Engineer: The target is a TRAM domain-containing protein from Natrialbaceae.

Target sequence: MTELTIPRDAGTEEASALVKEHVAVGDKVEIREADRTGGDDVAMTGEVTGIEPGYLELDGQSPKNGSPRYDEIRTVTRVDAETGGH

Starting nanobody: QVQLVESGGGLVQAGGSLRLSCAASGSISSIYSAGWYRQAPGKQRDFLAVIARRGTTAYADSVKGRFTISRDNAKNTAYLQMNSLKVEDTAVYYCAALFSVRSEDRYWGQGTQVTVSS

Predicted complex (target, then binder):
Amino acid sequence: MTELTIPRDAGTEEASALVKEHVAVGDKVEIREADRTGGDDVAMTGEVTGIEPGYLELDGQSPKNGSPRYDEIRTVTRVDAETGGH
Amino acid sequence: QVQLVESGGGLVQAGGSLRLSCAASGSISSIYSAGWYRQAPGKQRDFLAVIARRGTTAYADSVKGRFTISRDNAKNTAYLQMNSLKVEDTAVYYCAALFSVRSEDRYWGQGTQVTVSS
């Protein structure tokens, strides 16, 4: 599986373009965001249910509730689920 | 070592067009993503456009409809077609590229001057 890293100086436009090429609706992903609270990176997982203009929707959730905004994403990793074999 | 070389800058009248090129040289196999930026004297460097590996693009609002980013993967080169140029577009234009999906390090060209006269 391949991890996409978003450059720290990327704005929303660049981050969205990179994410849109890396994932598709139905993919299971692990997202790491830049730390917003001074601790370790925040990791979240879910199924991509939407590729919205400002955020990546996971499990049908809102941006406040488990769906990361593009400008907050540090890494995106696709979990191999659809085609079998590792 | 990887080197980005911009070309195509120069003097052009308002309403005119220029095509900038950004060729990557060195031991890399292909550009992962490429972007164009500009900086006018006394201002911060502004994002203009980006093109990702498979051709997904995004543009700053200030240039949508006038500028088009493209790439030629066989030549490992990115392009910026600039149409309907305005005096306000006068700046040094920089290309930048990432060469890996995992890269945090952006490589920058030296810049090319674009001057738009009225």

Analyst: All structures and outcomes here are computed predictions, with no experimental check.

Engineer: Numbering each chain sequentially, the first trial is Tyr59Trp in the binder's CDR2, where tyrosine grazes target Glu13. Would ordering it give me a better binder?

Analyst: No, the prediction is an equivalent binder. Tryptophan also only grazes Glu13, so the larger ring probably finds nothing more to hold. The starting design remains the baseline.

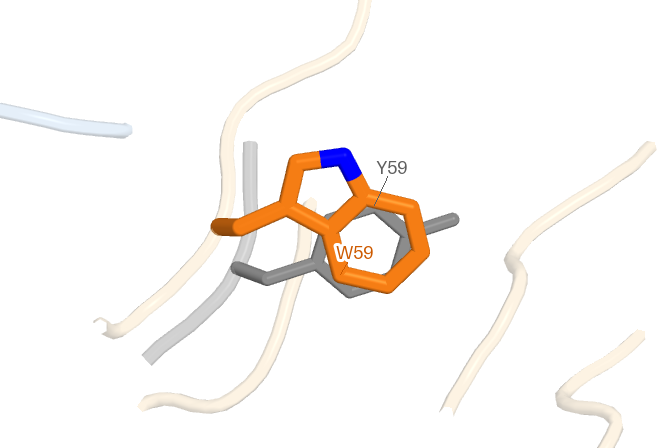
Tyr59Trp, with the old side chain gray and the new one orange; target residues, blue in close-ups, are too distant to appear here. Here and below, any dashes link polar atoms that lie close in one sampled model; a bond that most other predictions lack is treated as absent in the text.

Engineer: Take Tyr59Asp with Arg102Ser in CDR3, where arginine forms a salt bridge with target Glu3. Is this variant stronger than the baseline?

Analyst: No, it is predicted to be equivalent, and neither substitution is kept. Asp59 brushes target Glu13, and Ser102 only skims target Glu3 and Thr5. The salt bridge appears dispensable.

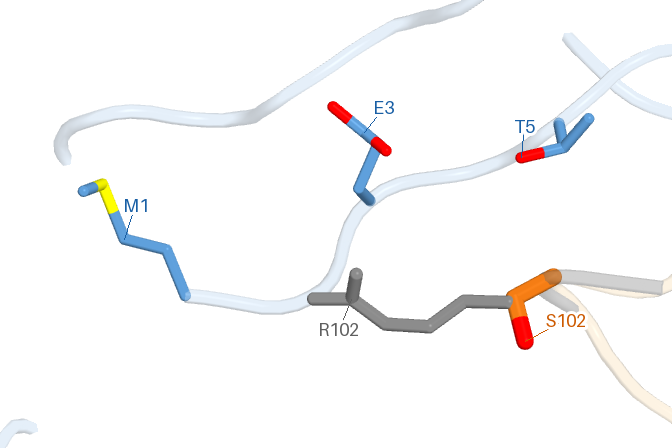
Arg102Ser with target Met1, Glu3 and Thr5.

Engineer: In CDR2, Arg54 and Thr56 both lie against target Glu21 and hydrogen-bond to it, and Thr56 also contacts target Ala17. Would Arg54Met with Thr56Arg be a step backward?

Analyst: Yes, predicted binding worsens, so the baseline stays. Both positions still bond to Glu21 through their backbones, but their side-chain hydrogen bonds go, as does binder Arg102's salt bridge. Arg56 also brings a positive charge close to target Lys20. Either lost bonds or repulsion could be responsible.

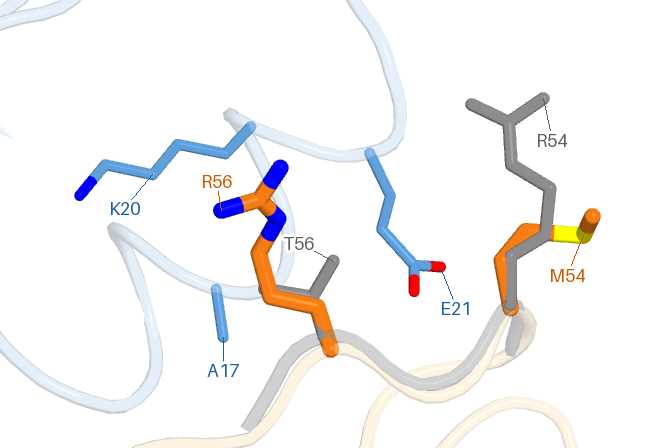
Thr56Arg and Arg54Met with target Ala17, Lys20 and Glu21.

Engineer: Ser33 in CDR1 lightly touches target Glu14 and Leu18. Following Ser33Ala, how does the binder compare with the baseline?

Analyst: It is expected to bind comparably, and serine stays. Ala33 just reaches Leu18. Elsewhere, binder Tyr37 gains a hydrogen bond to target Glu14 while binder Arg102 loses its salt bridge. The serine hydroxyl seems to matter little.

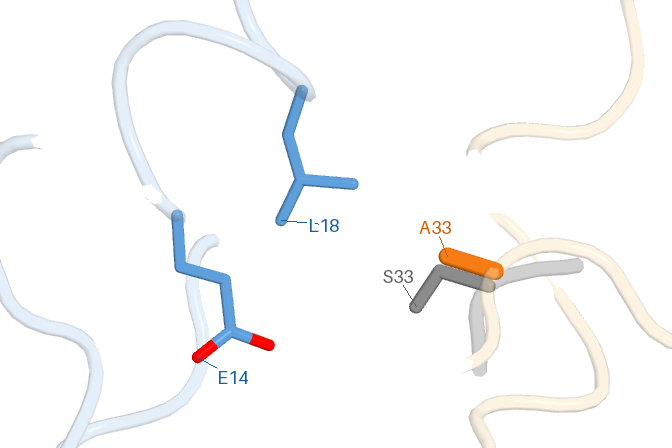
Ser33Ala with target Glu14 and Leu18.

Engineer: Tyr32 in CDR1 rests on target Leu18, and Ser103 in CDR3 brushes target Thr5. Is it correct that Tyr32Arg with Ser103Gln outperforms the baseline?

Analyst: No, computed binding is on par, and the pair is dropped. Arg32 leaves Leu18 and only grazes target Leu4, while Gln103 stays marginal. Binder Glu104 and Arg106 gain hydrogen bonds to the backbone of target Arg8, and binder Tyr37 gains one to target Glu14. These may offset the lost packing.

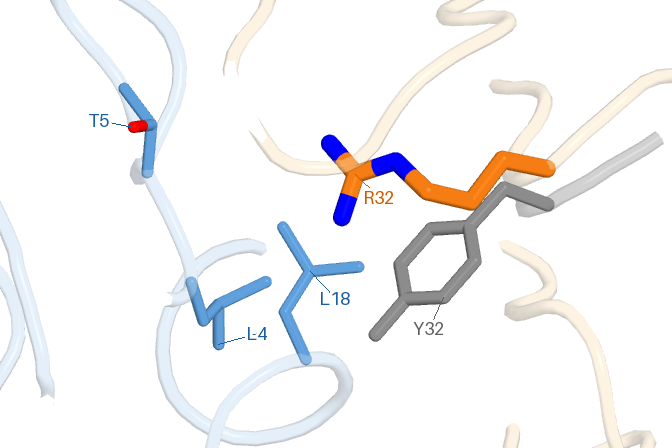
Tyr32Arg with target Leu4, Thr5 and Leu18.

Engineer: Next come Gly55Asn, Tyr59Asp and Glu104Tyr. Gly55's backbone bonds to target Glu21, Tyr59 skims target Glu13, and Glu104 in CDR3 contacts target Thr5 and pairs with target Arg74. Does the variant retain, exceed or fall short of baseline binding?

Analyst: It falls short in the prediction and is set aside. Asn55 keeps the backbone bond, and Asp59 stays peripheral. Tyr104 still meets Thr5 but exchanges the salt bridge for a backbone bond with target Arg8. The cost could lie in that exchange or in replacing glycine, which allows turns that other residues strain to make.

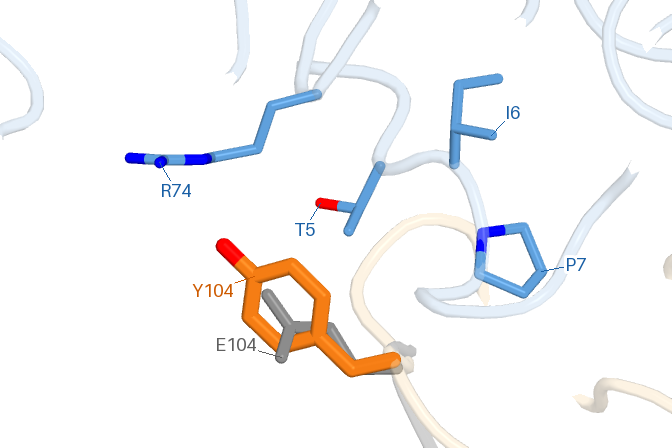
Glu104Tyr with target Thr5, Ile6, Pro7 and Arg74.

Engineer: Tyr32Phe removes the hydroxyl from the CDR1 ring that sits against target Leu18. Would ordering it give me a better binder?

Analyst: Yes, a better binder is predicted, and it becomes the baseline. Phe32 settles against target Leu4, on a strand, instead of Leu18 on the helix. A wholly nonpolar ring plausibly suits these leucines better than tyrosine or arginine. The gain comes even though binder Arg102 loses its salt bridge to target Glu3.

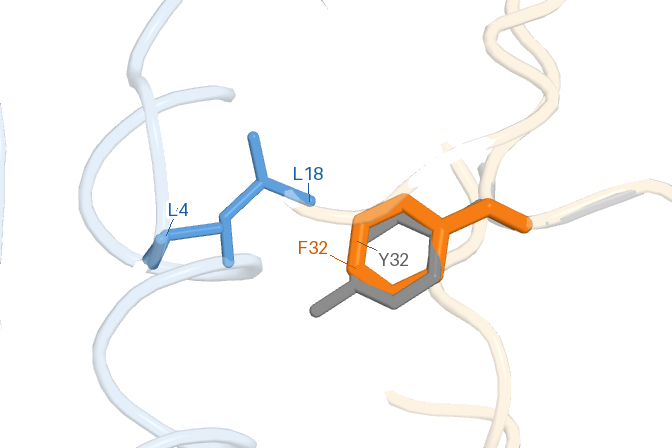
Tyr32Phe with target Leu4 and Leu18.

Engineer: Arg53 in CDR2 bonds to target Glu21 through its own backbone. Is the Arg53Leu variant stronger than this baseline?

Analyst: No, modelled binding is equivalent, so arginine stays. Leu53 makes the same bond, which suggests that the backbone does the work here.

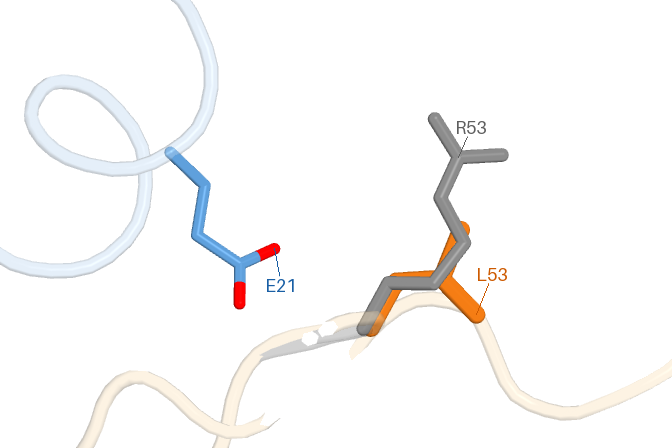
Arg53Leu with target Glu21.

Engineer: Thr57 in CDR2 has no lasting target contact. Val101 in CDR3 leans on target Leu4 and pairs backbone to backbone with target Thr5. Would Thr57Ser with Val101Arg be a step backward?

Analyst: No, it is a predicted step forward, and both join the baseline. Arg101 keeps the Thr5 bond, lies along target Thr2 and Glu3, and adds a hydrogen bond to Glu3's backbone. Ser57 makes no steady contact. Arginine's reach along the strand is the likelier explanation, though the trial does not separate the substitutions.

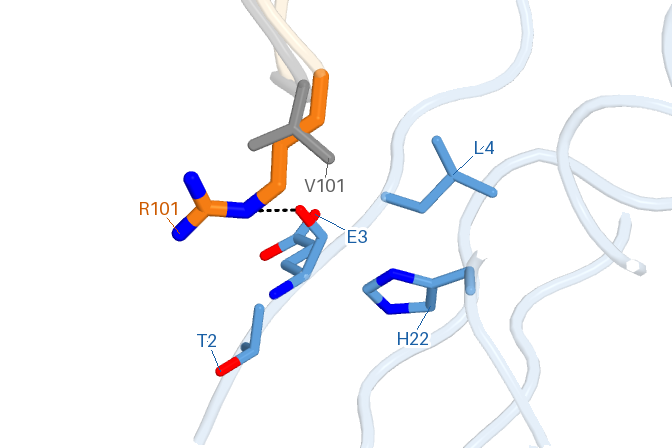
Val101Arg with target Thr2, Glu3, Leu4 and His22.

Engineer: Binder Arg54 packs against and bonds to target Glu21. In CDR3, Arg102 now only skims target Glu3 and Thr5, and Ser103 skims target Thr5 and Pro7. Following Arg54Lys, Arg102Glu and Ser103Glu, how does binding compare?

Analyst: It is predicted to be better, and all three enter the baseline. Lys54 keeps the packing and its own backbone bond but loses the bond to Glu21's backbone. Both new glutamates remain marginal. In the binder's framework, Tyr37 bonds to target Glu14 and Phe47 packs against it, although Asp61 nears the like-charged target Glu13. Binder Arg106 loses its salt bridge to target Asp9. The substituted residues' contacts do not explain the gain, which may reflect a small shift in how the binder sits.

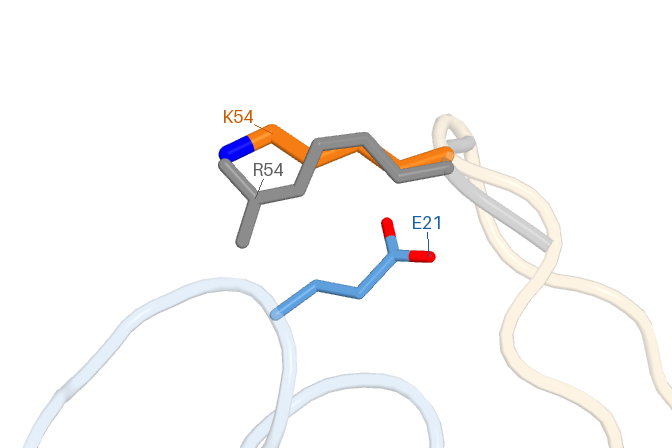
Arg54Lys with target Glu21.

Engineer: Ala52 in CDR2 sits against target Glu21. Arg106 in CDR3 rests on target Pro7, bonds to the backbone of target Arg8 and forms a salt bridge with target Glu14. Is it correct that Ala52Arg with Arg106Leu outperforms the baseline?

Analyst: No, it is predicted to underperform by a wide margin and is dropped. The variant cannot be placed reliably on the target, so its contacts are unknown. Arginine may be too bulky for alanine's space, and leucine cannot replace Arg106's polar interactions. Either could be the cause.

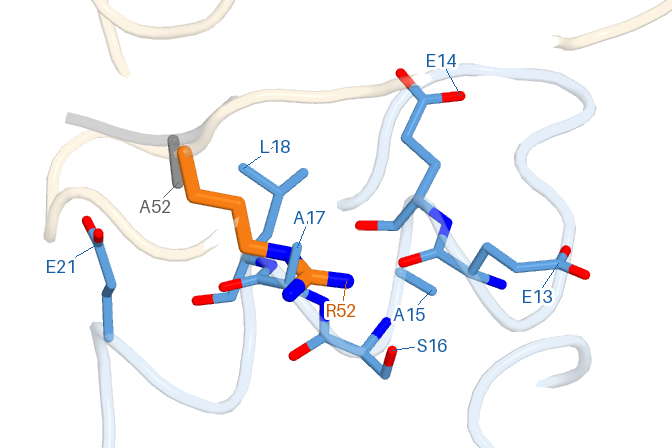
Ala52Arg, laid onto the earlier design's pose, with target residues including Glu14, Ala17, Leu18 and Glu21.

Engineer: Arg106Val alone replaces that same link to target Pro7, Arg8 and Glu14. Does it retain, exceed or fall short of baseline binding?

Analyst: It falls far short in the prediction, again without a trustworthy pose, so Arg106 stays. This result isolates the position. Short, nonpolar valine presumably cannot span the target's loop and helix or complement Glu14's charge.

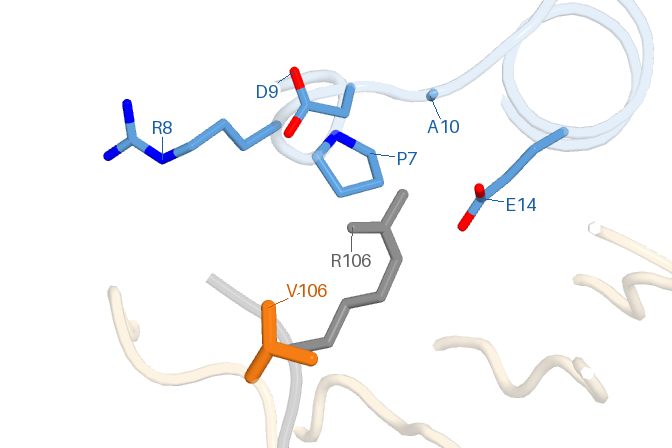
Arg106Val, laid onto the earlier design's pose, with target Pro7, Arg8, Asp9, Ala10 and Glu14.

Engineer: Ala58 in CDR2 contacts target Glu13. In CDR3, Leu98 rests on target Pro7, and Arg101 holds target Thr2, Glu3 and Thr5. Would ordering Ala58Ser, Leu98Phe and Arg101Gln together give me a better binder?

Analyst: No, the prediction is a far worse binder, and none is kept. Ser58 scarcely reaches Glu13. Gln101 contacts Thr5 but gives up Thr2, Glu3 and the backbone-to-backbone bond. Phe98 spreads from Pro7 onto target Asp9, Ala10 and Glu14, while binder Phe47 loses its Glu14 packing and binder Asp105 loses its salt bridge to target Arg8. A looser hold on the strand and a bulky ring among acidic residues are both plausible causes.

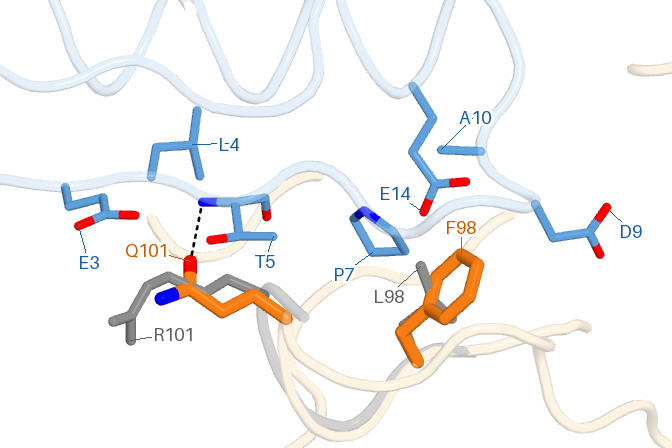
Arg101Gln and Leu98Phe, with the old binder laid onto the new pose, beside target residues including Glu3, Thr5, Pro7 and Glu14.

Engineer: Now Tyr59Phe, at the faint contact with target Glu13, comes with Arg106Gly, at the link to target Pro7, Arg8 and Glu14. Is this variant stronger than the baseline?

Analyst: No, it is predicted to be far weaker and is discarded. The binder adopts a different pose in which neither new residue steadily touches the target. Given the valine result and position 59's earlier tolerance, losing Arg106 is the likely cause.

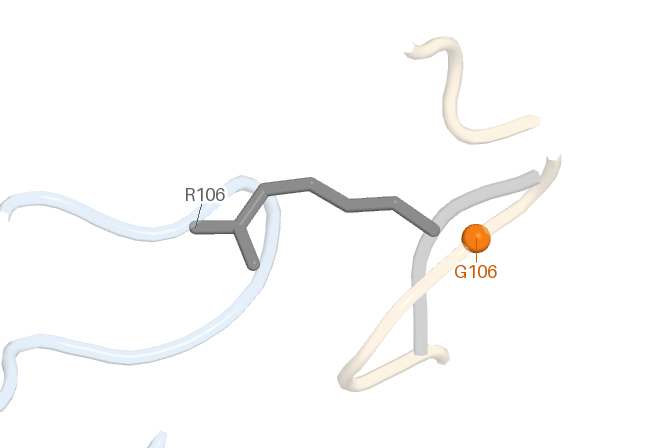
Arg106Gly, with the old binder laid onto the new pose and no target residue close enough to draw.

Engineer: In CDR2, Val50 packs against target Glu14 and Ser57 grazes target Ala17. Glu102 in CDR3 skims target Glu3 and Thr5. Would Val50Arg, Ser57Phe and Glu102Thr be a step backward?

Analyst: Yes, computed binding worsens greatly, and the baseline holds. Arg50 forms a salt bridge with Glu14 and also presses on target Ala17 and Leu18, while Phe57 and Thr102 stay peripheral. These contacts do not explain the loss. Burying a large charged group in valine's place may cost more than the bridge returns, but that substitution is not isolated.

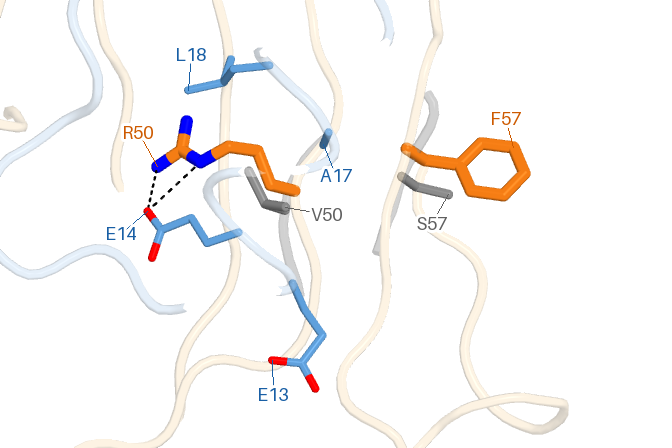
Val50Arg and Ser57Phe with target Glu13, Glu14, Ala17 and Leu18.

Engineer: Binder Glu104 now lies against target Thr5 and Arg8, with both a backbone bond and a salt bridge to Arg8. Following Glu104Tyr alone, how does binding compare?

Analyst: It is expected to be comparable, so glutamate stays. Tyr104 keeps the packing and backbone bond and adds contact with target Pro7, perhaps making up for the lost bridge. Binder Thr56 loses contact with target Lys20. This tolerance hints that Gly55Asn is the liability in the earlier trial containing Glu104Tyr, though the baseline differs.

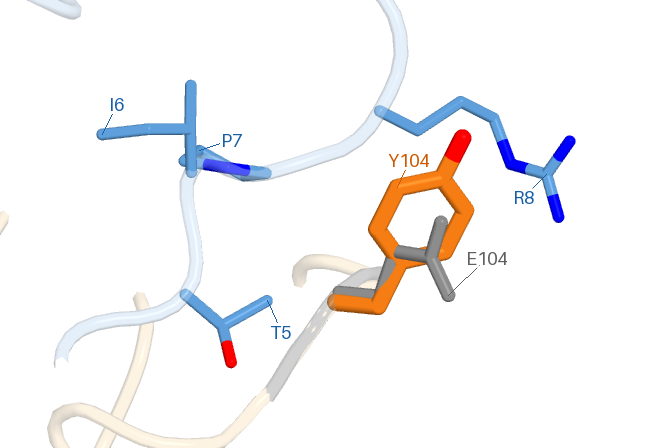
Glu104Tyr with target Thr5, Ile6, Pro7 and Arg8.

Engineer: Which design is best overall?

Analyst: The one carrying Tyr32Phe, Arg54Lys, Thr57Ser, Val101Arg, Arg102Glu and Ser103Glu. It is predicted to bind far better than the start, with a confidently modelled interface.

Final sequence: QVQLVESGGGLVQAGGSLRLSCAASGSISSIFSAGWYRQAPGKQRDFLAVIARKGTSAYADSVKGRFTISRDNAKNTAYLQMNSLKVEDTAVYYCAALFSREEEDRYWGQGTQVTVSS

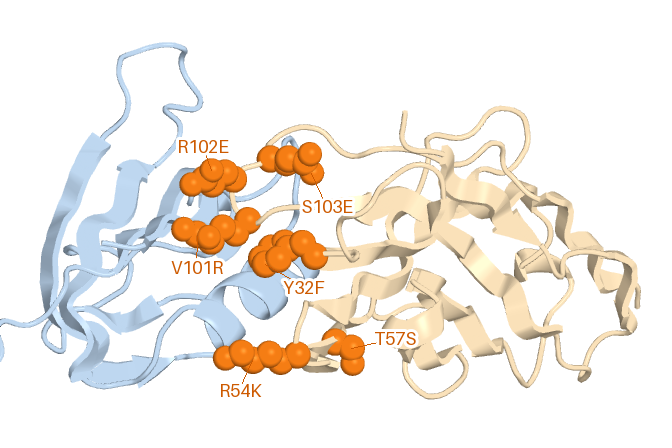
The final complex, with the target pale blue, the binder pale orange and side chains that differ from the start as orange spheres.

Engineer: What does this target want from a binder?

Analyst: The predictions favor a CDR3 that follows the target's N-terminal strand and loop. Binder Arg106 is the clearest requirement, joining target Pro7, Arg8 and Glu14. Binder Leu98 covers Pro7, Asp105 pairs with Arg8, and positions 101 and 104 bond through their backbones to target Thr5 and Arg8. A long arginine appears useful at 101, while 104 accepts glutamate or tyrosine. In CDR1, nonpolar Phe32 is favored against target Leu4.

On the target's helix, binder Tyr37, Phe47, Val50 and Ala58 meet target Glu13 and Glu14, while the backbone of binder residues 53 to 56 and the Thr56 hydroxyl hold target Glu21. Binder positions 33, 53, 59, 102 and 103 look more forgiving.

Above all, the predictions argue against removing Arg106. Less certainly, because the evidence comes from combined substitutions, they favor keeping Val50, Ala52, Gly55 and Thr56 compact, and avoiding a bulky ring at 98, glutamine at 101 and positive charge beside target Lys20.